The target is CheW from Dethiosulfovibrio, a member of the protein family that couples bacterial chemoreceptors to the kinase CheA. The sequence used here may represent a single domain of it.

Target sequence: MGCFLKFYVGARVLALPVHEVDRIVPAVAVSPLNEPHPVVAGMINVEGEGVPLYDLRRVYREPQVEMGLDHRFILITWKDKSVALWVDGVDDVVSLSEDPVELPGSERMASMVFDDDIFALSVVSSEEIMDLAERVAR

The binder is a nanobody of 115 residues with this starting sequence: QVQLQESGGGLVQPGGSLRLSCAASGSDFRAPNRGWYRQPPGKQREWVATIIGEDFTFYADSVKGRFAISRDNAKNTVYLQMNDLKPEDTAVYYCNAQKRGRESWGQGTQVTVSS

This is the structural model for those sequences.
Amino acid sequence: MGCFLKFYVGARVLALPVHEVDRIVPAVAVSPLNEPHPVVAGMINVEGEGVPLYDLRRVYREPQVEMGLDHRFILITWKDKSVALWVDGVDDVVSLSEDPVELPGSERMASMVFDDDIFALSVVSSEEIMDLAERVAR
Amino acid sequence: QVQLQESGGGLVQPGGSLRLSCAASGSDFRAPNRGWYRQPPGKQREWVATIIGEDFTFYADSVKGRFAISRDNAKNTVYLQMNDLKPEDTAVYYCNAQKRGRESWGQGTQVTVSS
Repeated sequence: MGCFLKFYVGARVLALPVHEVDRIVPAVAVSPLNEPHPVVAGMINVEGEGVPLYDLRRVYREPQVEMGLDHRFILITWKDKSVALWVDGVDDVVSLSEDPVELPGSERMASMVFDDDIFALSVVSSEEIMDLAERVAR
Repeated sequence: QVQLQESGGGLVQPGGSLRLSCAASGSDFRAPNRGWYRQPPGKQREWVATIIGEDFTFYADSVKGRFAISRDNAKNTVYLQMNDLKPEDTAVYYCNAQKRGRESWGQGTQVTVSS
């Protein structure tokens, strides 16, 4: 039995295990980096701690947009450090009765019933997101 | 290390209300994700509600509009307000705290909805 946070990055609908999510916060002011970074948009202040903000549109190669008031930051812990994921929005938490199946290309898919409809949902882990970010940043 | 204790269960008539509480004790760490699950008789445990941080609440479809999860950080306690209870809501209710893939569970509290 697993609960997943459904969220959007451009045209992508993704799901991240809830137990990997520390917090969700509204988009807030971002302090720019000294030098541009391929996937890190800047730093944000979370209760006095500086946290790097990863732009998931850059990570997933979606078209870039300006940060909007309806955007959200998903906070996770990666290798004992806080990082933030900039997403277009969070939707809902869903409970999946089946384990995600792995498709060619390492994308995991799950079926779920939502309002009597069946949807395919791309399931990702924080490790997969961060590994992709590192590859894109090269 | 977080220890969880549920309270507030009991016997109630259909249409009635109960408020479950989940007090957390142990380390000074505050778990960001708190939730309620239930195990109906003869069925697998199912998700009911989740609160992430302080502001983001989510509900299973079967309880939307009837149940409300909330937290009181001063008391390190999470609540489940259950209204318009139905016989289908009969279950052992468990609270849960999650951080970084680690989970803590309470021992459960019985809720029985019967005329």

Residues are numbered sequentially along each chain, not by an antibody convention. The site on the target includes a short helix (Val18, His19 and Glu20), the stretch from Val21 to Pro26 that follows it, and nearby strands bearing Cys3, Leu5, Arg72, Thr77 and Val90 to Val93. Hydrophobic and charged side chains thus lie close together. The starting nanobody meets this surface with its three complementarity-determining regions (CDRs) and several framework residues.

Every structure and binding effect described here is computed rather than measured. Each variant is made from, and compared with, the best design so far, called the reference.

## Variant 1: K99L

Lys99, in the binder's CDR3, only grazes target His19 and Asp22. If the binder takes on K99L, its engagement with the target is predicted to be enhanced, and this variant becomes the reference.

Leu99 makes just a glancing contact with Asp22, and binder Tyr37 loses its packing against target Cys3. These contacts do not explain the gain.

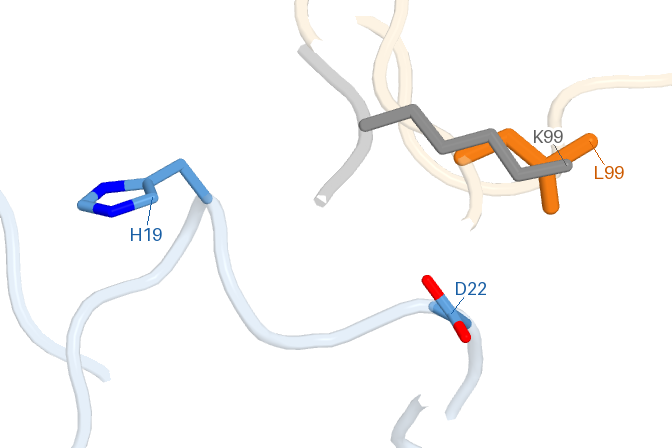
K99L beside target His19 and Asp22, with the old side chain in gray, the new one in orange and target residues in blue. These views use one predicted model apiece and draw its polar contacts as dashes; the discussion ignores those that don't recur across predictions.

## Variant 2: R100W

Arg100 in CDR3 has a backbone hydrogen bond with target Asp22 and rests against Thr77. If we introduce R100W, the prediction is much looser binding, so the reference stands.

The variant cannot be placed reliably on the target. A rigid, neutral indole may be a poor substitute for a flexible, positive side chain near an aspartate.

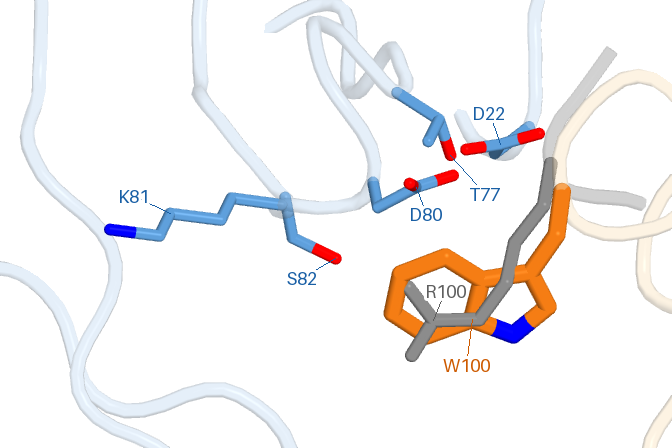
R100W with target Asp22, Thr77 and Asp80 to Ser82.

## Variant 3: F56I+F58V

In the binder's CDR2, Phe56 lies against target Ile24, Arg72 and Val90, while Phe58 covers Leu5, Ile24, Asp92 and Val93. With F56I+F58V, computed binding deteriorates sharply relative to the reference, and both phenylalanines stay.

No dependable arrangement of the complex emerges. The replacements are still hydrophobic, which suggests that this patch also needs the reach or flat face of a ring at one or both positions.

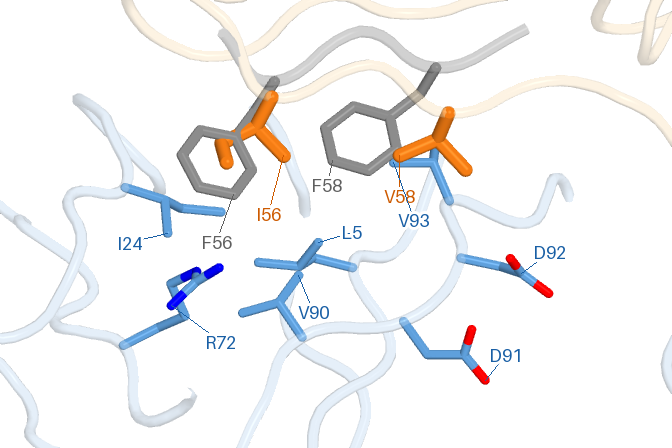
F56I+F58V among target Leu5, Ile24, Arg72 and Val90 to Val93.

## Variant 4: F58L+R100E

This pair alters binder Phe58, on the patch around target Leu5 and Val93, and binder Arg100, beside target Asp22 and Thr77. Predicted binding by the F58L+R100E variant trails that of the reference, and neither replacement is kept.

Its position is too uncertain for contacts to be assigned. Leucine offers less packing surface, and glutamate may be repelled by Asp22, but the two effects cannot be separated.

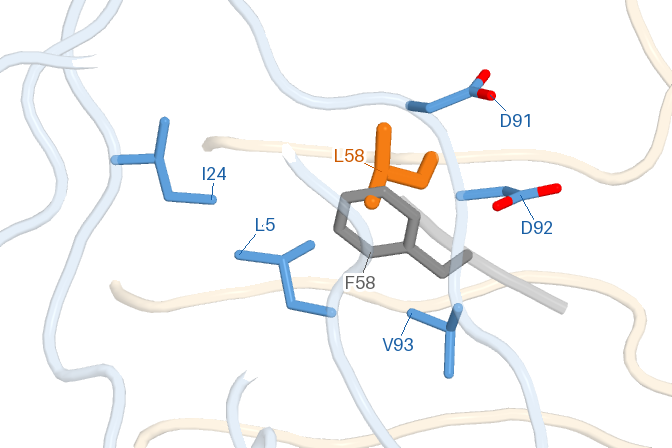
F58L with target Leu5, Ile24 and Asp91 to Val93.

## Variant 5: I52A+L99R

Ile52 in CDR2 nestles against target Val21, Arg23 and Ile24, whereas binder Leu99 merely brushes Asp22. The modelled interaction between the target and the I52A+L99R variant suffers greatly, leaving the reference in place.

The complex has no well-defined geometry. Alanine could leave a gap in the hydrophobic packing, while arginine restores a positive charge at a position where leucine outperforms lysine. Either may contribute.

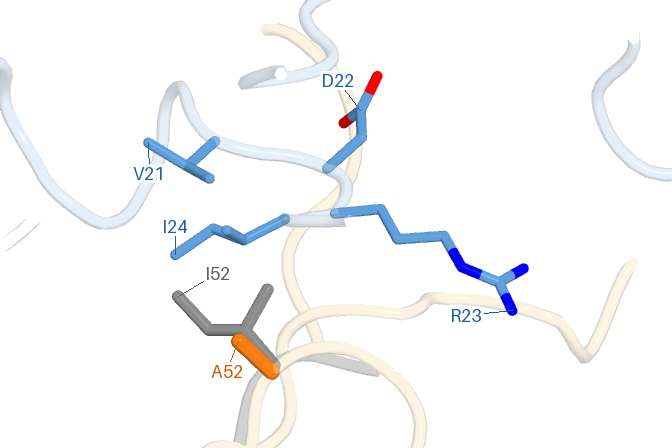
I52A, laid onto the earlier design's pose, with target Val21 to Ile24.

## Variant 6: R100Y

Tyrosine here replaces binder Arg100, the neighbour of target Asp22 and Thr77. On this prediction, R100Y would make binding weaker, so arginine is retained.

Tyr100 scarcely reaches either residue, the hydrogen bond with Asp22 is gone, and binder Phe58 no longer packs against target Ile24. Together with R100W, this suggests that an aromatic ring fits poorly here. Even a hydrogen bond involving the backbone can depend on the side chain that positions the loop.

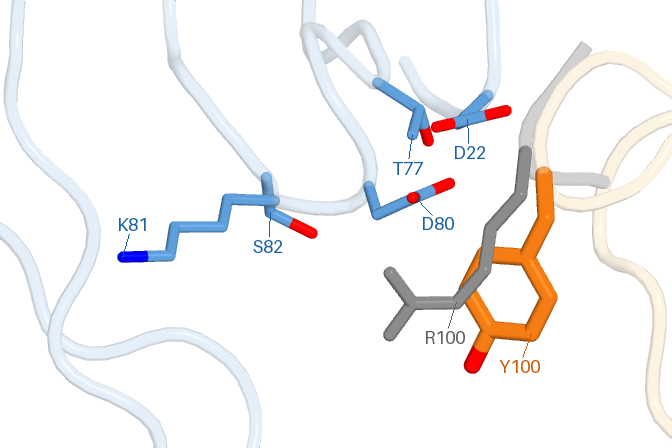
R100Y near target Asp22, Thr77 and Asp80 to Ser82.

## Variant 7: T50W

Thr50 in CDR2 makes only marginal contact with target Val18. If the binder takes on T50W, its engagement is expected to be impaired, and the replacement is set aside.

Trp50 does pack against target Cys3 and Val18, and binder Phe58 gains Val90. However, binder Ile52 loses target Val21, Phe56 loses Val90, and Arg100 loses its hydrogen bond with Asp22. The large ring appears to make its own contacts by displacing those around it.

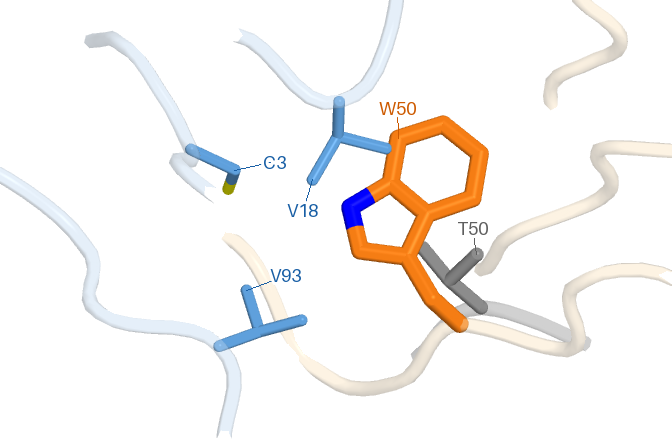
T50W with target Cys3, Val18 and Val93.

## Variant 8: N33E+I52V

Asn33 in CDR1 hydrogen-bonds to the backbone of target Val18 and Val21, and binder Ile52 sits against Val21, Arg23 and Ile24. If we introduce N33E+I52V, we see far looser predicted binding, and the reference is unchanged.

No trustworthy placement results. The asparagine amide can both donate and accept hydrogen bonds, whereas a glutamate carboxylate only accepts them. That loss is a plausible cause, as is the shorter reach of valine.

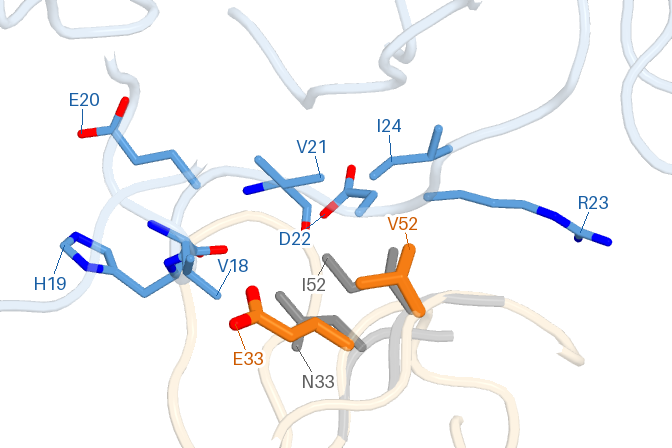
N33E+I52V, laid onto the earlier design's pose, with target Val18 to Ile24.

## Variant 9: L99F

Binder Leu99 lies at the limit of contact with target Asp22. With L99F, computed binding remains about the same as that of the reference, which keeps its leucine.

Phe99 likewise only skims Asp22. The larger side chain apparently finds no additional target surface to use.

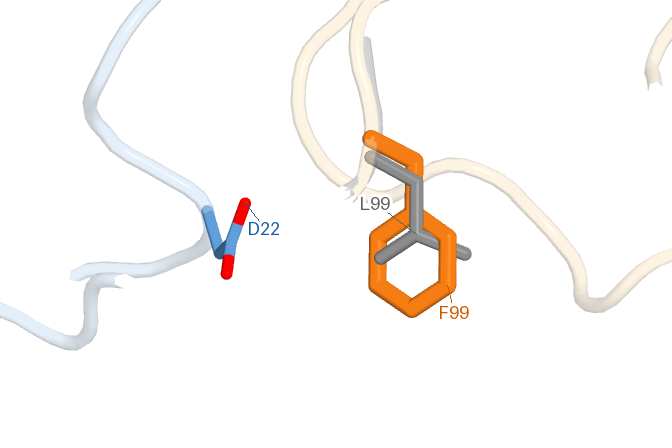
L99F beside target Asp22.

## Variant 10: P32Y+G101R

Pro32 in CDR1 rests on target Arg23, and Gly101 in CDR3 lightly touches Asp22. Modelled binding by the P32Y+G101R variant falls behind that of the reference, so the pair is not adopted.

Its contacts cannot be established with confidence. Both replacements add bulk, and exchanging proline or glycine can alter a loop's preferred shape, so this comparison alone cannot identify the cause.

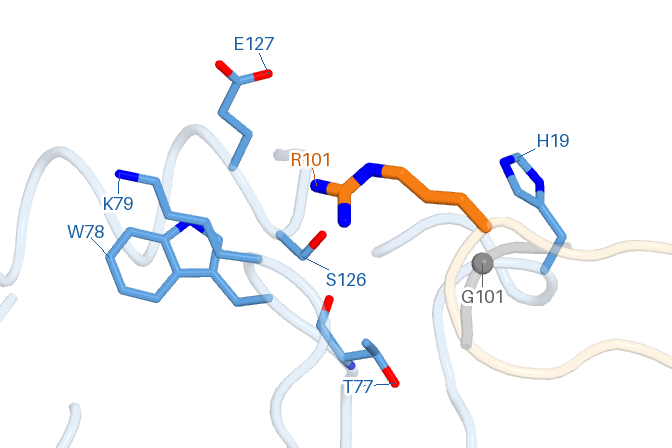
G101R, laid onto the earlier design's pose, with target His19, Thr77 to Lys79, Ser126 and Glu127.

## Variant 11: T50V+F56L

Binder Thr50 grazes target Val18, while binder Phe56 spans Ile24, Arg72 and Val90. The predicted interaction between the target and the T50V+F56L variant suffers severely, and the reference holds.

The binding geometry is unresolved. Valine preserves the size of threonine but lacks its hydroxyl, and leucine removes an aromatic ring. Since F56I+F58V also removes that ring, its loss is a reasonable suspect, although neither variant isolates it.

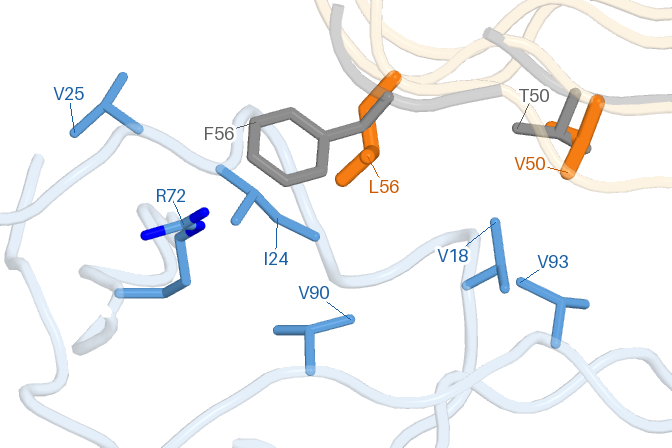
T50V+F56L with target Val18, Ile24, Val25, Arg72, Val90 and Val93.

## Variant 12: D55E+Q98N

Asp55 in CDR2 has no persistent target contact. Gln98 in CDR3 packs against target His19 and hydrogen-bonds to its backbone. On this prediction, D55E+Q98N would make binding much stronger, and both replacements join K99L in the reference.

Glu55, longer by a methylene group, just reaches target Pro26. Asn98, shorter by the same amount, keeps the His19 packing but not the hydrogen bond, and binder Phe58 loses target Ile24. The contacts do not account for so large a gain, and neither replacement can be credited alone.

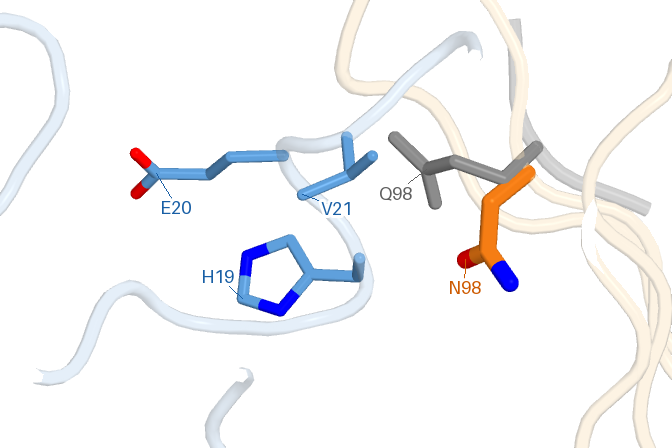
Q98N with target His19, Glu20 and Val21.

## Variant 13: I52S+F58G

Binder Ile52 contacts target Val21, Arg23 and Ile24, and binder Phe58 contacts Leu5, Asp92 and Val93. If the binder takes on I52S+F58G, its engagement is predicted to be greatly impaired, and the pair is discarded.

The variant has no convincing fit to the target. Serine is small and polar, and glycine has no side chain, so much of the hydrophobic packing by CDR2 is probably lost.

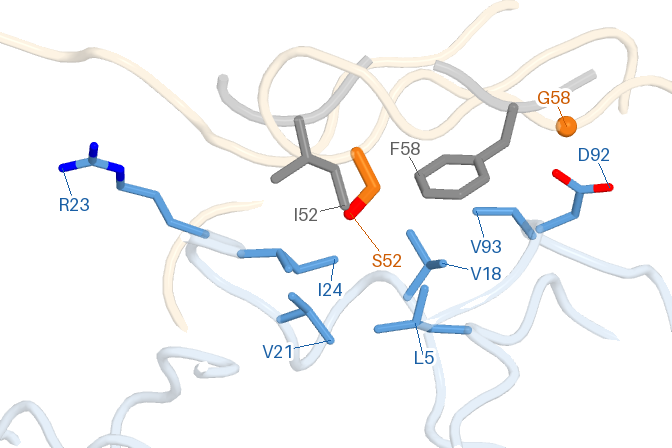
I52S+F58G with target residues including Leu5, Val21, Arg23, Ile24, Asp92 and Val93.

## Variant 14: P32Y

In the present reference, binder Pro32 only brushes target Asp22 and Arg23. If we introduce P32Y alone, we see tighter computed binding, and the variant becomes the reference.

Tyr32 packs against Arg23 and hydrogen-bonds to target Glu47. Binder Phe56 also gains target Val25 and Pro26, and Phe58 regains Ile24. Tyrosine seems suited to this polar edge because it combines a packing surface with a hydroxyl group. The result points toward G101R as the liability in variant 10, although the reference has since changed.

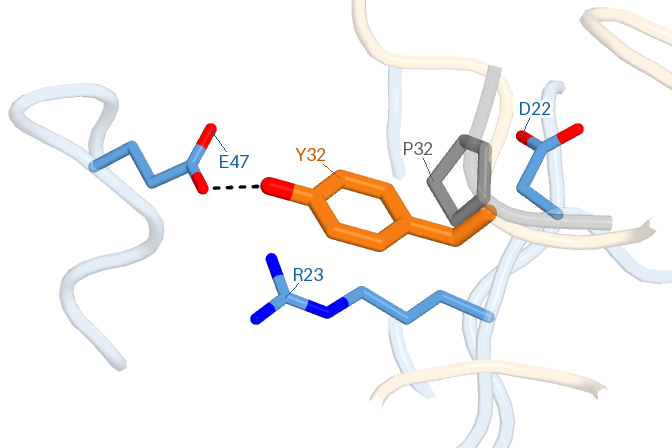
P32Y with target Asp22, Arg23 and Glu47.

## Variant 15: F58M+N98G

Binder Phe58 now covers target Leu5, Ile24, Val90, Asp92 and Val93, while binder Asn98 leans on His19. With F58M+N98G, predicted binding deteriorates markedly, and the reference is retained.

The modelled complex is too uncertain to interpret. Flexible methionine may not reproduce the packing of a flat ring, and glycine may both give up the His19 contact and loosen CDR3.

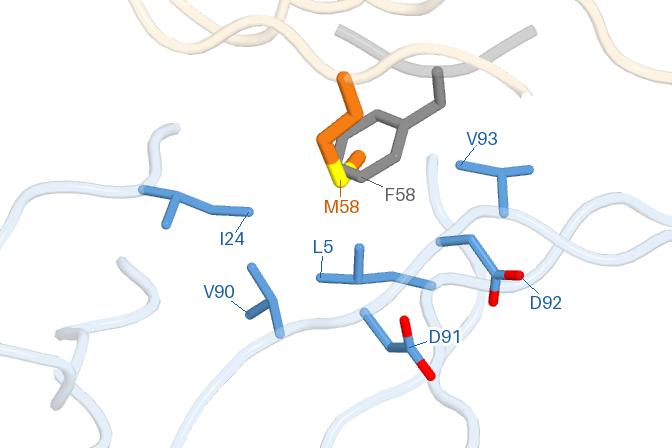
F58M with target Leu5, Ile24 and Val90 to Val93.

## Variant 16: I52L+G101L

Binder Ile52 packs against target Val21, Arg23 and Ile24, and binder Gly101 makes faint contact with His19 and Asp22. Predicted binding by the I52L+G101L variant surpasses that of the reference, and both replacements are carried forward.

Leu52 keeps Val21 and Ile24 while exchanging Arg23 for target Leu5, and Leu101 packs against target Glu20. Binder Asn33 gains a hydrogen bond between its backbone and that of target Asp22, although binder Phe58 loses Ile24 and binder Glu103 loses His19. A better hydrophobic fit at position 52, added surface at 101, or both could underlie the gain.

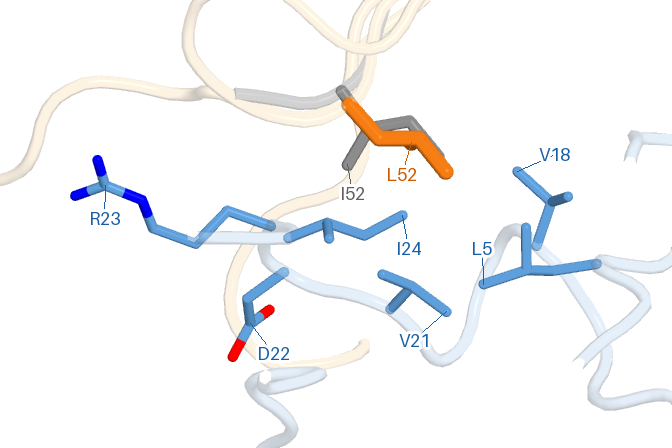
I52L with target Leu5, Val18 and Val21 to Ile24.

## What the target asks of a binder

The best design carries P32Y+I52L+D55E+Q98N+K99L+G101L. It is predicted to bind far better than the starting nanobody, and its interface is modelled with confidence.

Final sequence: QVQLQESGGGLVQPGGSLRLSCAASGSDFRAYNRGWYRQPPGKQREWVATILGEEFTFYADSVKGRFAISRDNAKNTVYLQMNDLKPEDTAVYYCNANLRLRESWGQGTQVTVSS

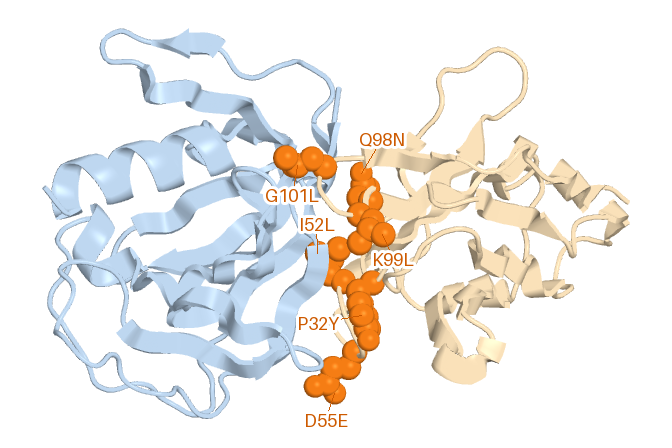
The whole final complex, with the target in pale blue, the binder in pale orange and side chains that differ from the start as orange spheres.

The predictions favor a hydrophobic centre built from CDR2, with Leu52, Phe56 and Phe58 covering the target surface around Leu5, Val21, Ile24 and Val93. Beside it, framework Trp47 packs against target Cys3, Val93 and Ser95, and framework Lys64 forms a salt bridge with Asp92, though neither is tested by replacement.

Around this centre, they favor hydrogen bonding from binder Tyr32 to target Glu47, from Asn33 to the target backbone at Val18, Val21 and Asp22, and from Arg100 to Asp22 and the backbone of Asp80. Leucine or phenylalanine serves at binder position 99. Glu55 with Asn98, and Leu52 with Leu101, are supported only as pairs.

The predictions disfavor tryptophan at binder position 50 and tryptophan or tyrosine at 100. On the less direct evidence of paired replacements, they also argue against glutamate at 33 or 100, arginine at 101, a smaller side chain at 52, and loss of the aromatic ring at 56 or 58.